The target was a bacterial DUF4242 domain-containing protein.

Target sequence: MPKFIIERELPGAGALPQQELKAISQKSCDVLREMGPEVQWLESYITGDKIYCVYIAPNEGLIREHAQKGEFPINSVSRVMNVIDPTTAE

Starting nanobody (VHH), numbered sequentially along the chain: QVQLVESGGGLVQAGGSLRLSCAVSGRTFYIFYAGWFRQAPGKEREFVATIRWYTGETLYADSVKGRFTISRDTAKNMVFLQMNSLKIEDTALYYCAVSESLRGEPPTRPEEYKYWGQGTQVTVSS

The predicted pose of the binder on its target:
């Protein structure tokens, strides 16, 4: 099943208090529960002013539906075509 | 579901002060913004102020900047609007509203707010 990286602009994301991160996470999980098991949230990386989320889903449309239902920012959605690390050089 | 109940409105002389309160109840765990709007007779509902719930970061309409202060108490789920140096033009029905949206910039439009109170009347006399 395809993997996607979602870029979300959220000013001040890197300084968000833990309680807000918990609220954001709870809302995402609630939306996923309503949508069913086809969309899976793996993890998110929070930088200064952006959040990069990693999802598994059948298609990009479901990723955008999740963002619409959760009222999350969505600036780009990129399908992961390959993953490399230092072992790829071997 | 979220319910909001405003209080603190009333009649006040120009130059006076009022403090509005808004009690927020129900499923409040993902409120991200709380705001105040106002509506004068024959006019559209206009933005007054908003506060980011968990950080306390604020944004004000130009017409109230320096005179009004929005605040909140996250432990008690309360939103407040301290209104100083009131003008006749501030006469309106004042609404408390909350947004569950994280879309970009602080929400300043009524359609970005999901839950609304019934409003409290503020009347400023000369």
């Amino acid at each position: 099943m395809p993997k996607f990286i979602i870029e979300r602009e959220l000013p001040g994301a890197g300084a968000l208090p833990q309680q807000e991160l918990k609220a954001i996470s709870q809302k995402s999980c609630d939306v996923l529960r309503e949508m069913g098991p086809e969309v899976q949230w793996l993890e998110s990386y929070i930088t200064g002013d952006k959040i990069y989320c990693v999802y598994i889903a059948p298609n990009e449309g479901l990723i955008r539906e999740h963002a619409q239902k959760g009222e999350f920012p969505i600036n780009s959605v990129s399908r992961v075509m390959n993953v490399i690390d230092p072992t790829t050089a071997e | 579901q979220v319910q909001l109940v405003e209080s603190g409105g009333g009649l006040v002389q120009a130059g006076g002060s009022l403090r509005l309160s808004c009690a927020v109840s129900g499923r409040t765990f993902y409120i991200f913004y709380a705001g105040w709007f106002r509506q004068a007779p024959g006019k559209e509902r206009e933005f007054v102020a908003t506060i980011r719930w968990y950080t306390g970061e604020t944004l004000y309409a130009d017409s109230v900047k320096g005179r009004f202060t929005i605040s909140r108490d996250t432990a008690k789920n309360m939103v407040f609007l301290q209104m100083n140096s009131l003008k006749i033009e501030d006469t309106a029905l004042y609404y408390c509203a909350v947004s569950e949206s994280l879309r970009g910039e602080p929400p300043t439009r009524p359609e970005e707010y999901k839950y609304w109170g019934q409003g409290t009347q503020v009347t400023v006399s000369s």

All structures and effects on binding described here came from a prediction model and are plausible estimates, not measurements.

The first mutant combined Y30I in the binder's CDR1 with R52N in CDR2, and it was strongly disfavored by the calculation. In the starting design, Y30 rested against target K27 and R52 formed a salt bridge with target E20. The mutant could not be placed reliably on the target. Asparagine is short and uncharged, so it could not have kept that salt bridge, but the damage could not be assigned to either substitution. The starting design remained the incumbent, the best design so far.

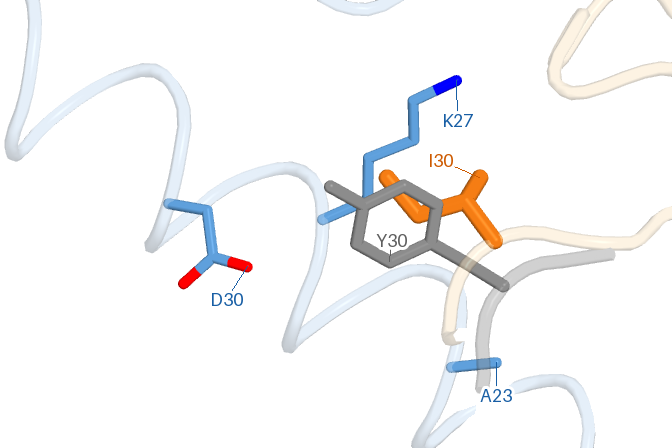
Y30I, laid onto the earlier design's pose near target A23, K27 and D30, with the old side chain gray, the new one orange and target residues blue. These views use one predicted model apiece and draw its polar contacts as dashes; the text follows the consensus of the predictions, so the two can differ.

S101A, in CDR3, was predicted to improve binding. Serine and alanine both lay against target E71, so the hydroxyl appeared dispensable. Elsewhere, binder Y30 gained contact with target D30, and binder T55 with target P17. Removing a polar group that made no hydrogen bond to the target may have let the binder settle more closely. This mutant became the incumbent, and A101 was carried forward.

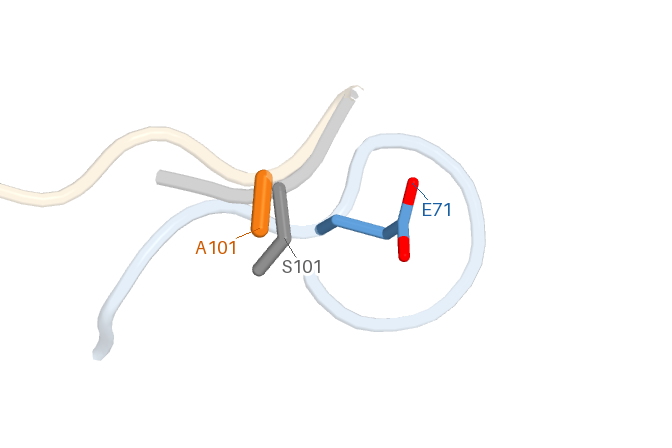
S101A beside target E71.

Computed binding went down with E100Q, also in CDR3. The glutamate had a backbone hydrogen bond and a salt bridge with target K27, but it also sat near the like charge of target E71. Glutamine kept only the backbone hydrogen bond. Relieving the repulsion apparently did not pay for the lost salt bridge when no new interaction replaced it.

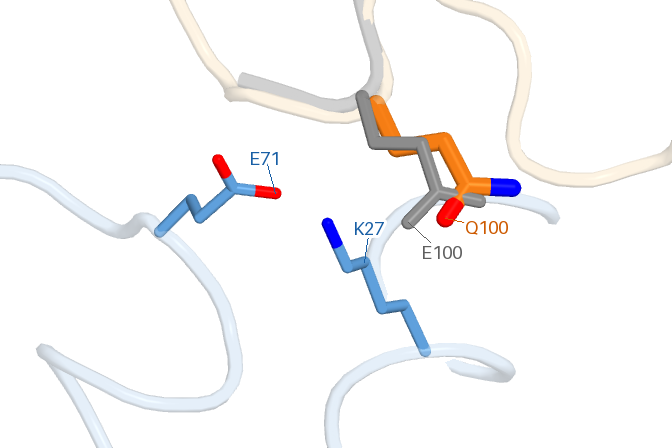
E100Q with target K27 and E71.

Y54S, in CDR2, was predicted to impair binding severely. The tyrosine had covered Q19, E20 and A23 on a target helix, whereas serine reached only E20, to which it made a hydrogen bond. Binder Y30, T55 and L102 also lost their contacts with target D30, P17 and F72, respectively. A small polar group seemed a poor exchange for a broad ring, and the loosening spread to the other binding loops.

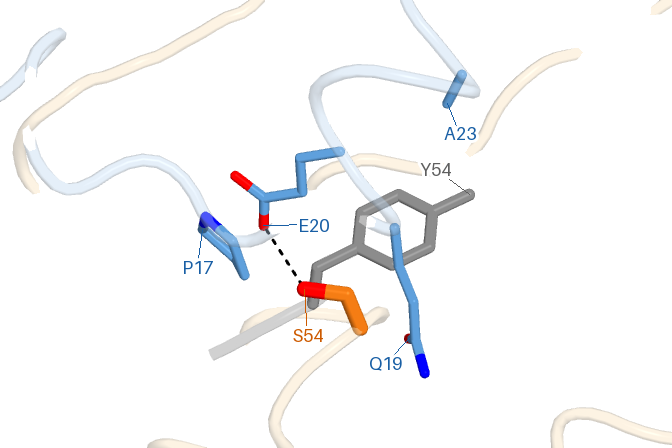
Y54S with target P17, Q19, E20 and A23.

With Y54I, predicted binding was again greatly reduced. Isoleucine retained target Q19 and E20 but missed A23, and binder Y30 lost touch with target D30. Hydrophobicity alone was therefore not enough. The length and flat face of tyrosine probably mattered for spanning this turn of helix.

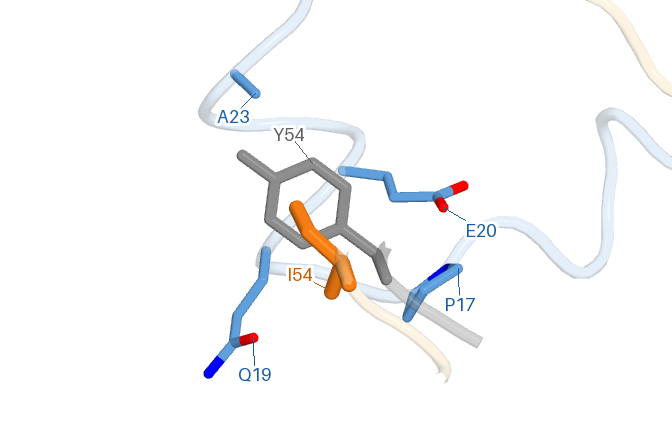
Y54I with target P17, Q19, E20 and A23.

The next mutant paired R52K with E100T and was favored by the calculation. Lysine kept the salt bridge that arginine had made with target E20. Threonine kept the backbone hydrogen bond to target K27 and gave up the salt bridge there, but it replaced the repulsion from target E71 with a hydrogen bond. That new bond, which glutamine had not made, offered a plausible explanation, although neither substitution was tested alone. Both were carried forward with A101 in the new incumbent.

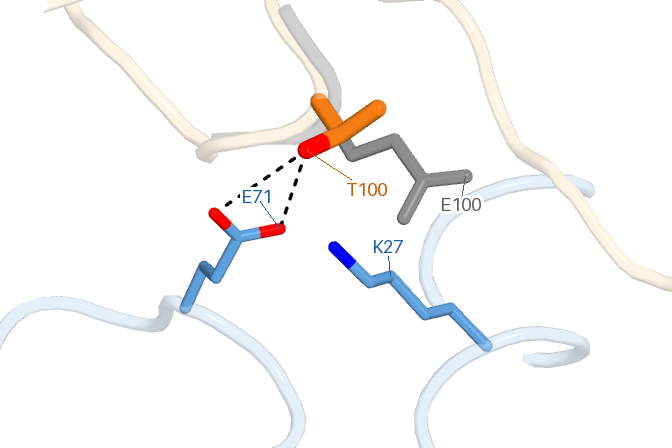
E100T with target K27 and E71.

I31V, in CDR1, left predicted binding essentially unchanged. Neither side chain made a lasting contact with the target, but the surrounding loop traded partners. Binder F29 took over target A23 and Q26 from binder Y30, and binder R27 formed a salt bridge with target D30. These exchanges seemed to balance, and the incumbent was retained.

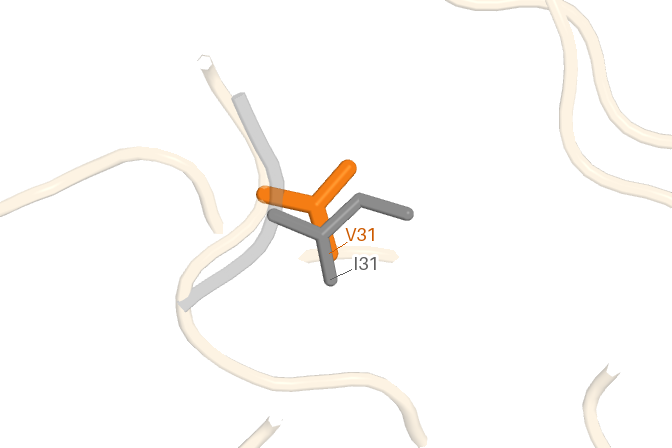
I31V, with no target residue close enough to be drawn.

Y30K was disfavored by the calculation. In the incumbent, Y30 lay along target A23, Q26, K27 and D30 and made a hydrogen bond to D30. Lysine kept A23 and Q26, with a hydrogen bond to Q26, but lost K27 and D30. A thin, flexible chain probably covered the helix less well than the ring, and its positive charge may have been unwelcome beside target K27.

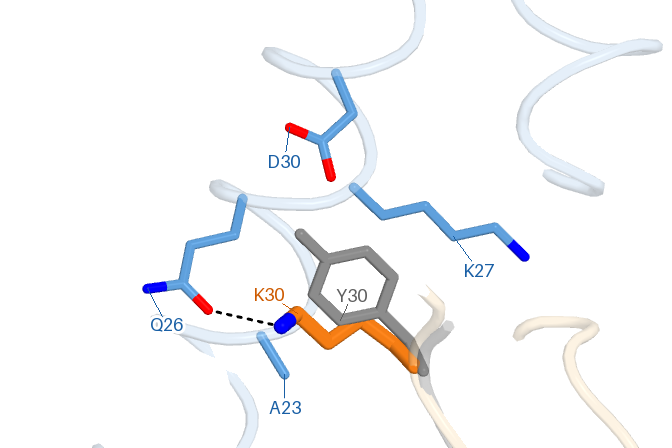
Y30K with target A23, Q26, K27 and D30.

Computed binding fell sharply with L102R in CDR3. The leucine had nestled among target L10, I24, F72 and P73, while its backbone made a hydrogen bond to the backbone of target E71. With arginine, the model found no dependable binding arrangement. Burying a charged group among nonpolar side chains costs it its water shell, which was the likely problem in this pocket.

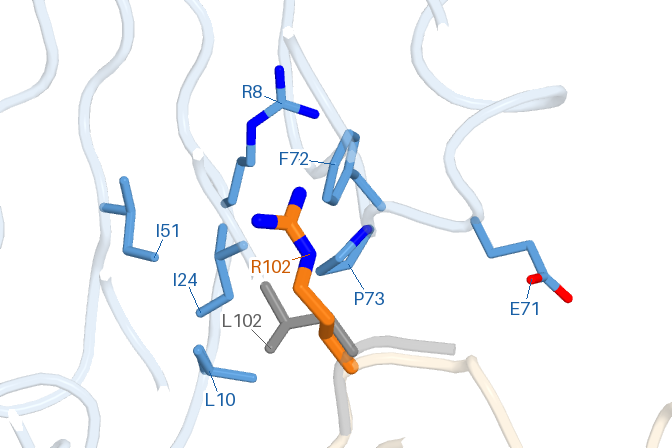
L102R, laid onto the earlier design's pose, with target residues including L10, I24, E71, F72 and P73.

T55L in CDR2 together with T100D in CDR3 was predicted to impair binding greatly. Leucine touched target P17, as threonine had. Aspartate kept the backbone hydrogen bond to target K27 and restored a salt bridge with it, but the hydrogen bond to target E71 gave way to like-charge repulsion. The salt bridge between binder K52 and target E20 also disappeared. Either loss could have contributed, and the effects of the two substitutions could not be separated.

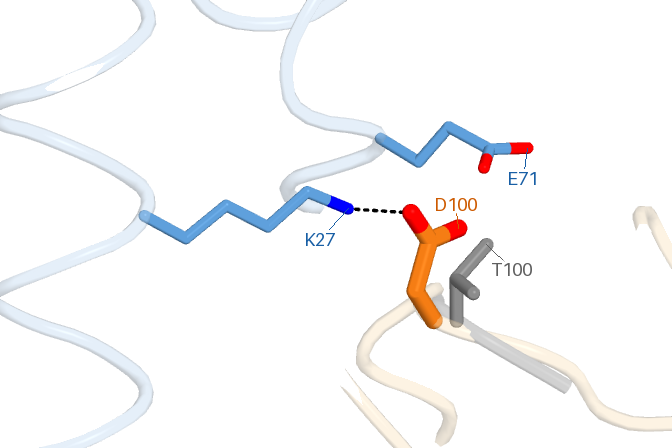
T100D with target K27 and E71.

The calculation strongly disfavored Y54A. With a methyl group replacing the ring that had covered target Q19, E20 and A23, the binder's position became uncertain. Together with the serine and isoleucine mutants, this suggested that the tyrosine was a main support of the interface.

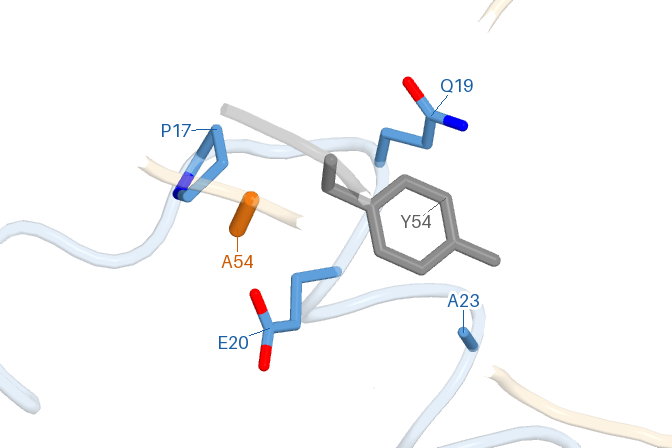
Y54A with target P17, Q19, E20 and A23.

Predicted binding was much reduced by K52L. Leucine could not reproduce the lysine's salt bridge with target E20, and no well-defined complex emerged. Arginine and lysine had both served here, whereas the uncharged asparagine had appeared in another heavily disfavored mutant. This single substitution gave more direct evidence that the position needed a positive charge.

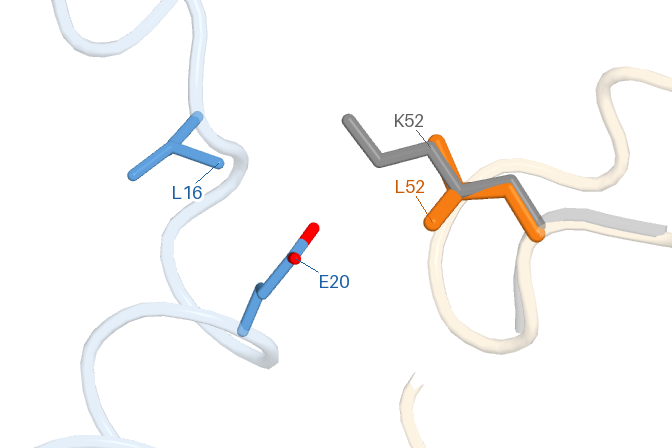
K52L, laid onto the earlier design's pose near target L16 and E20.

Y30R was combined with K114R in CDR3, and computed binding went down steeply. R30 lay against target A23, Q26 and K27 and formed a salt bridge with target D30 in place of the tyrosine's close contact and hydrogen bond. Binder K114 had only grazed target E71, whereas R114 formed a salt bridge with it. The added charge pairs looked attractive, so the contacts did not readily explain the result.

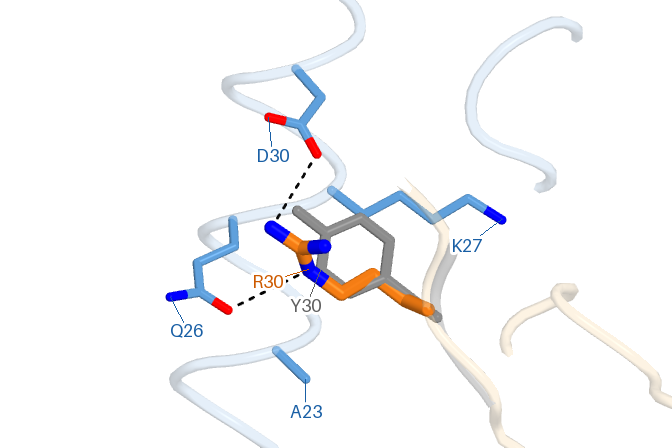
Y30R, from the double mutant, with target A23, Q26, K27 and D30.

Y30R on its own was also strongly disfavored by the calculation. Arginine again touched target A23, Q26 and K27 and paired with target D30, this time adding a hydrogen bond to Q26. The substitution was thus sufficient for a large loss without K114R. As with lysine, the missing ring or the positive charge near target K27 may have been responsible. Exposed salt bridges compete with water and often contribute less than their appearance suggests.

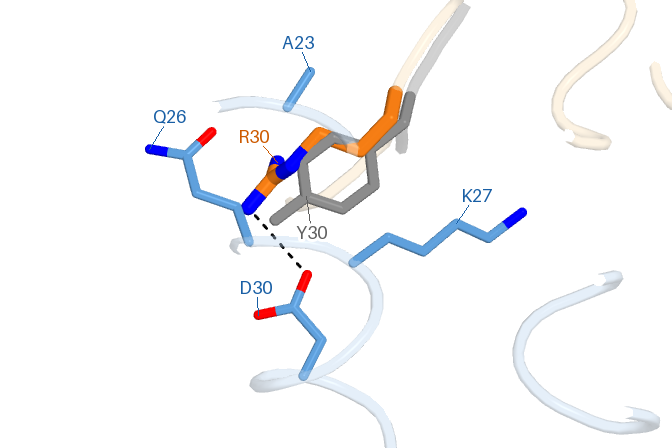
Y30R, as a single substitution, with target A23, Q26, K27 and D30.

F32H, in CDR1, made no appreciable difference to predicted binding. Phenylalanine had contacted target E20, A23 and I24. Histidine kept E20 and I24, lost A23 and added a hydrogen bond to E20. As in the I31V mutant, binder F29 replaced Y30 against target A23 and Q26, and binder R27 paired with target D30. A smaller, more polar ring seemed acceptable at this partly charged site, but the incumbent stayed.

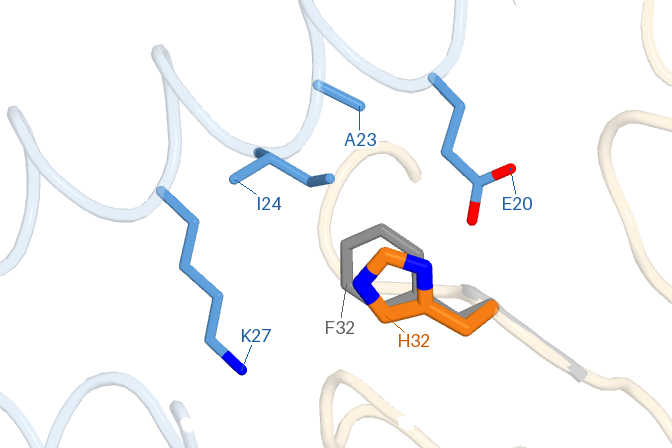
F32H with target E20, A23, I24 and K27.

Y54R with K114L was predicted to impair binding drastically. It removed the ring over target Q19, E20 and A23 along with the marginal contact between binder K114 and target E71, and the model could not settle on a placement. The earlier results at position 54 made Y54R the likelier cause, though this pair did not isolate it.

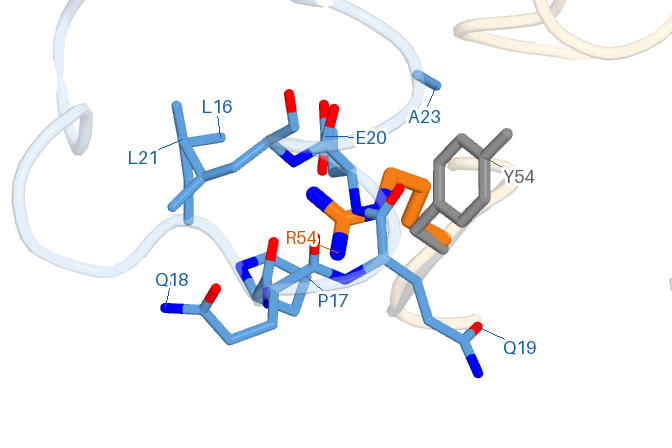
Y54R, laid onto the earlier design's pose, with target residues including P17, Q19, E20 and A23.

Computed binding stayed about level with G104M in CDR3. Glycine had only skimmed target L10 and P11, while methionine made fuller contact with both and reached target L16. CDR1 shifted as well: binder R27 formed a salt bridge with target D30 and binder F29 met target A23, but binder Y30 lost A23 and Q26, and binder F32 lost A23. The new nonpolar contact may have been offset by those losses, and the substitution was not kept.

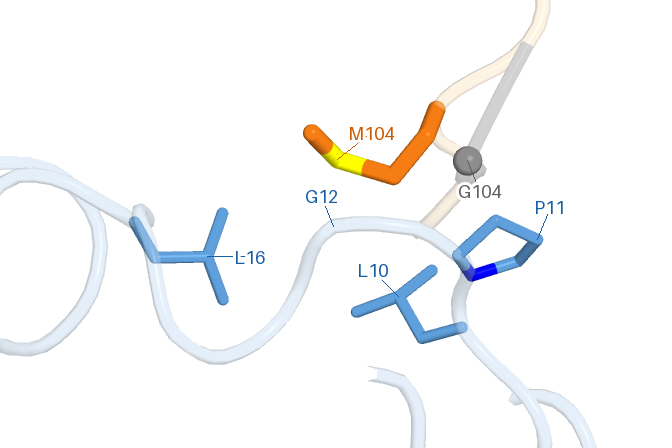
G104M with target L10, P11, G12 and L16.

The best design overall carried R52K, E100T and S101A. Its predicted binding was greatly improved over the start, and its interface was modelled with confidence.

Final sequence: QVQLVESGGGLVQAGGSLRLSCAVSGRTFYIFYAGWFRQAPGKEREFVATIKWYTGETLYADSVKGRFTISRDTAKNMVFLQMNSLKIEDTALYYCAVSTALRGEPPTRPEEYKYWGQGTQVTVSS

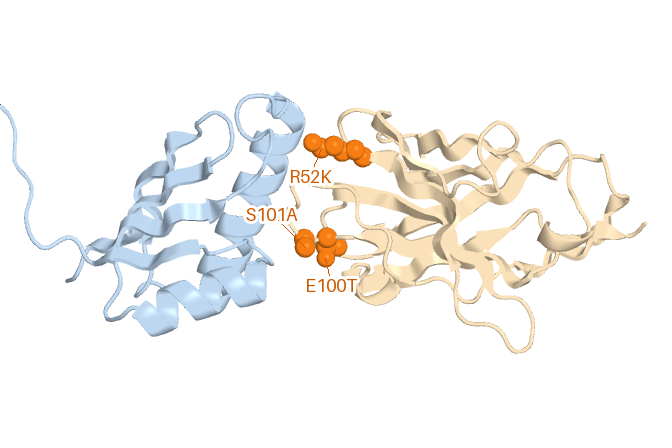
The final complex, with the target pale blue, the binder pale orange and the side chains that differ from the start shown as orange spheres.

The predictions favored a binder that covered the target helix from Q19 to D30 with aromatic rings. Tyrosine was preferred at binder position 54, over target Q19, E20 and A23, and at position 30, along target A23 to D30. Position 32 accepted either phenylalanine or histidine. The model also favored lysine or arginine at position 52 to pair with target E20, and leucine at position 102 to fill the nonpolar pocket of target L10, I24, F72 and P73. Beside target E71, it preferred alanine to serine at position 101, and the best design had a neutral, hydrogen-bonding threonine at position 100, tested only alongside K52. Positions 31 and 104 tolerated the changes tried, without benefit.

The calculations argued against shrinking Y54, putting a positive charge at position 30 or 102, removing the charge at position 52, or using glutamine at position 100. Aspartate there was also suspect. Extra salt bridges did not make up for a lost tyrosine ring in these predictions.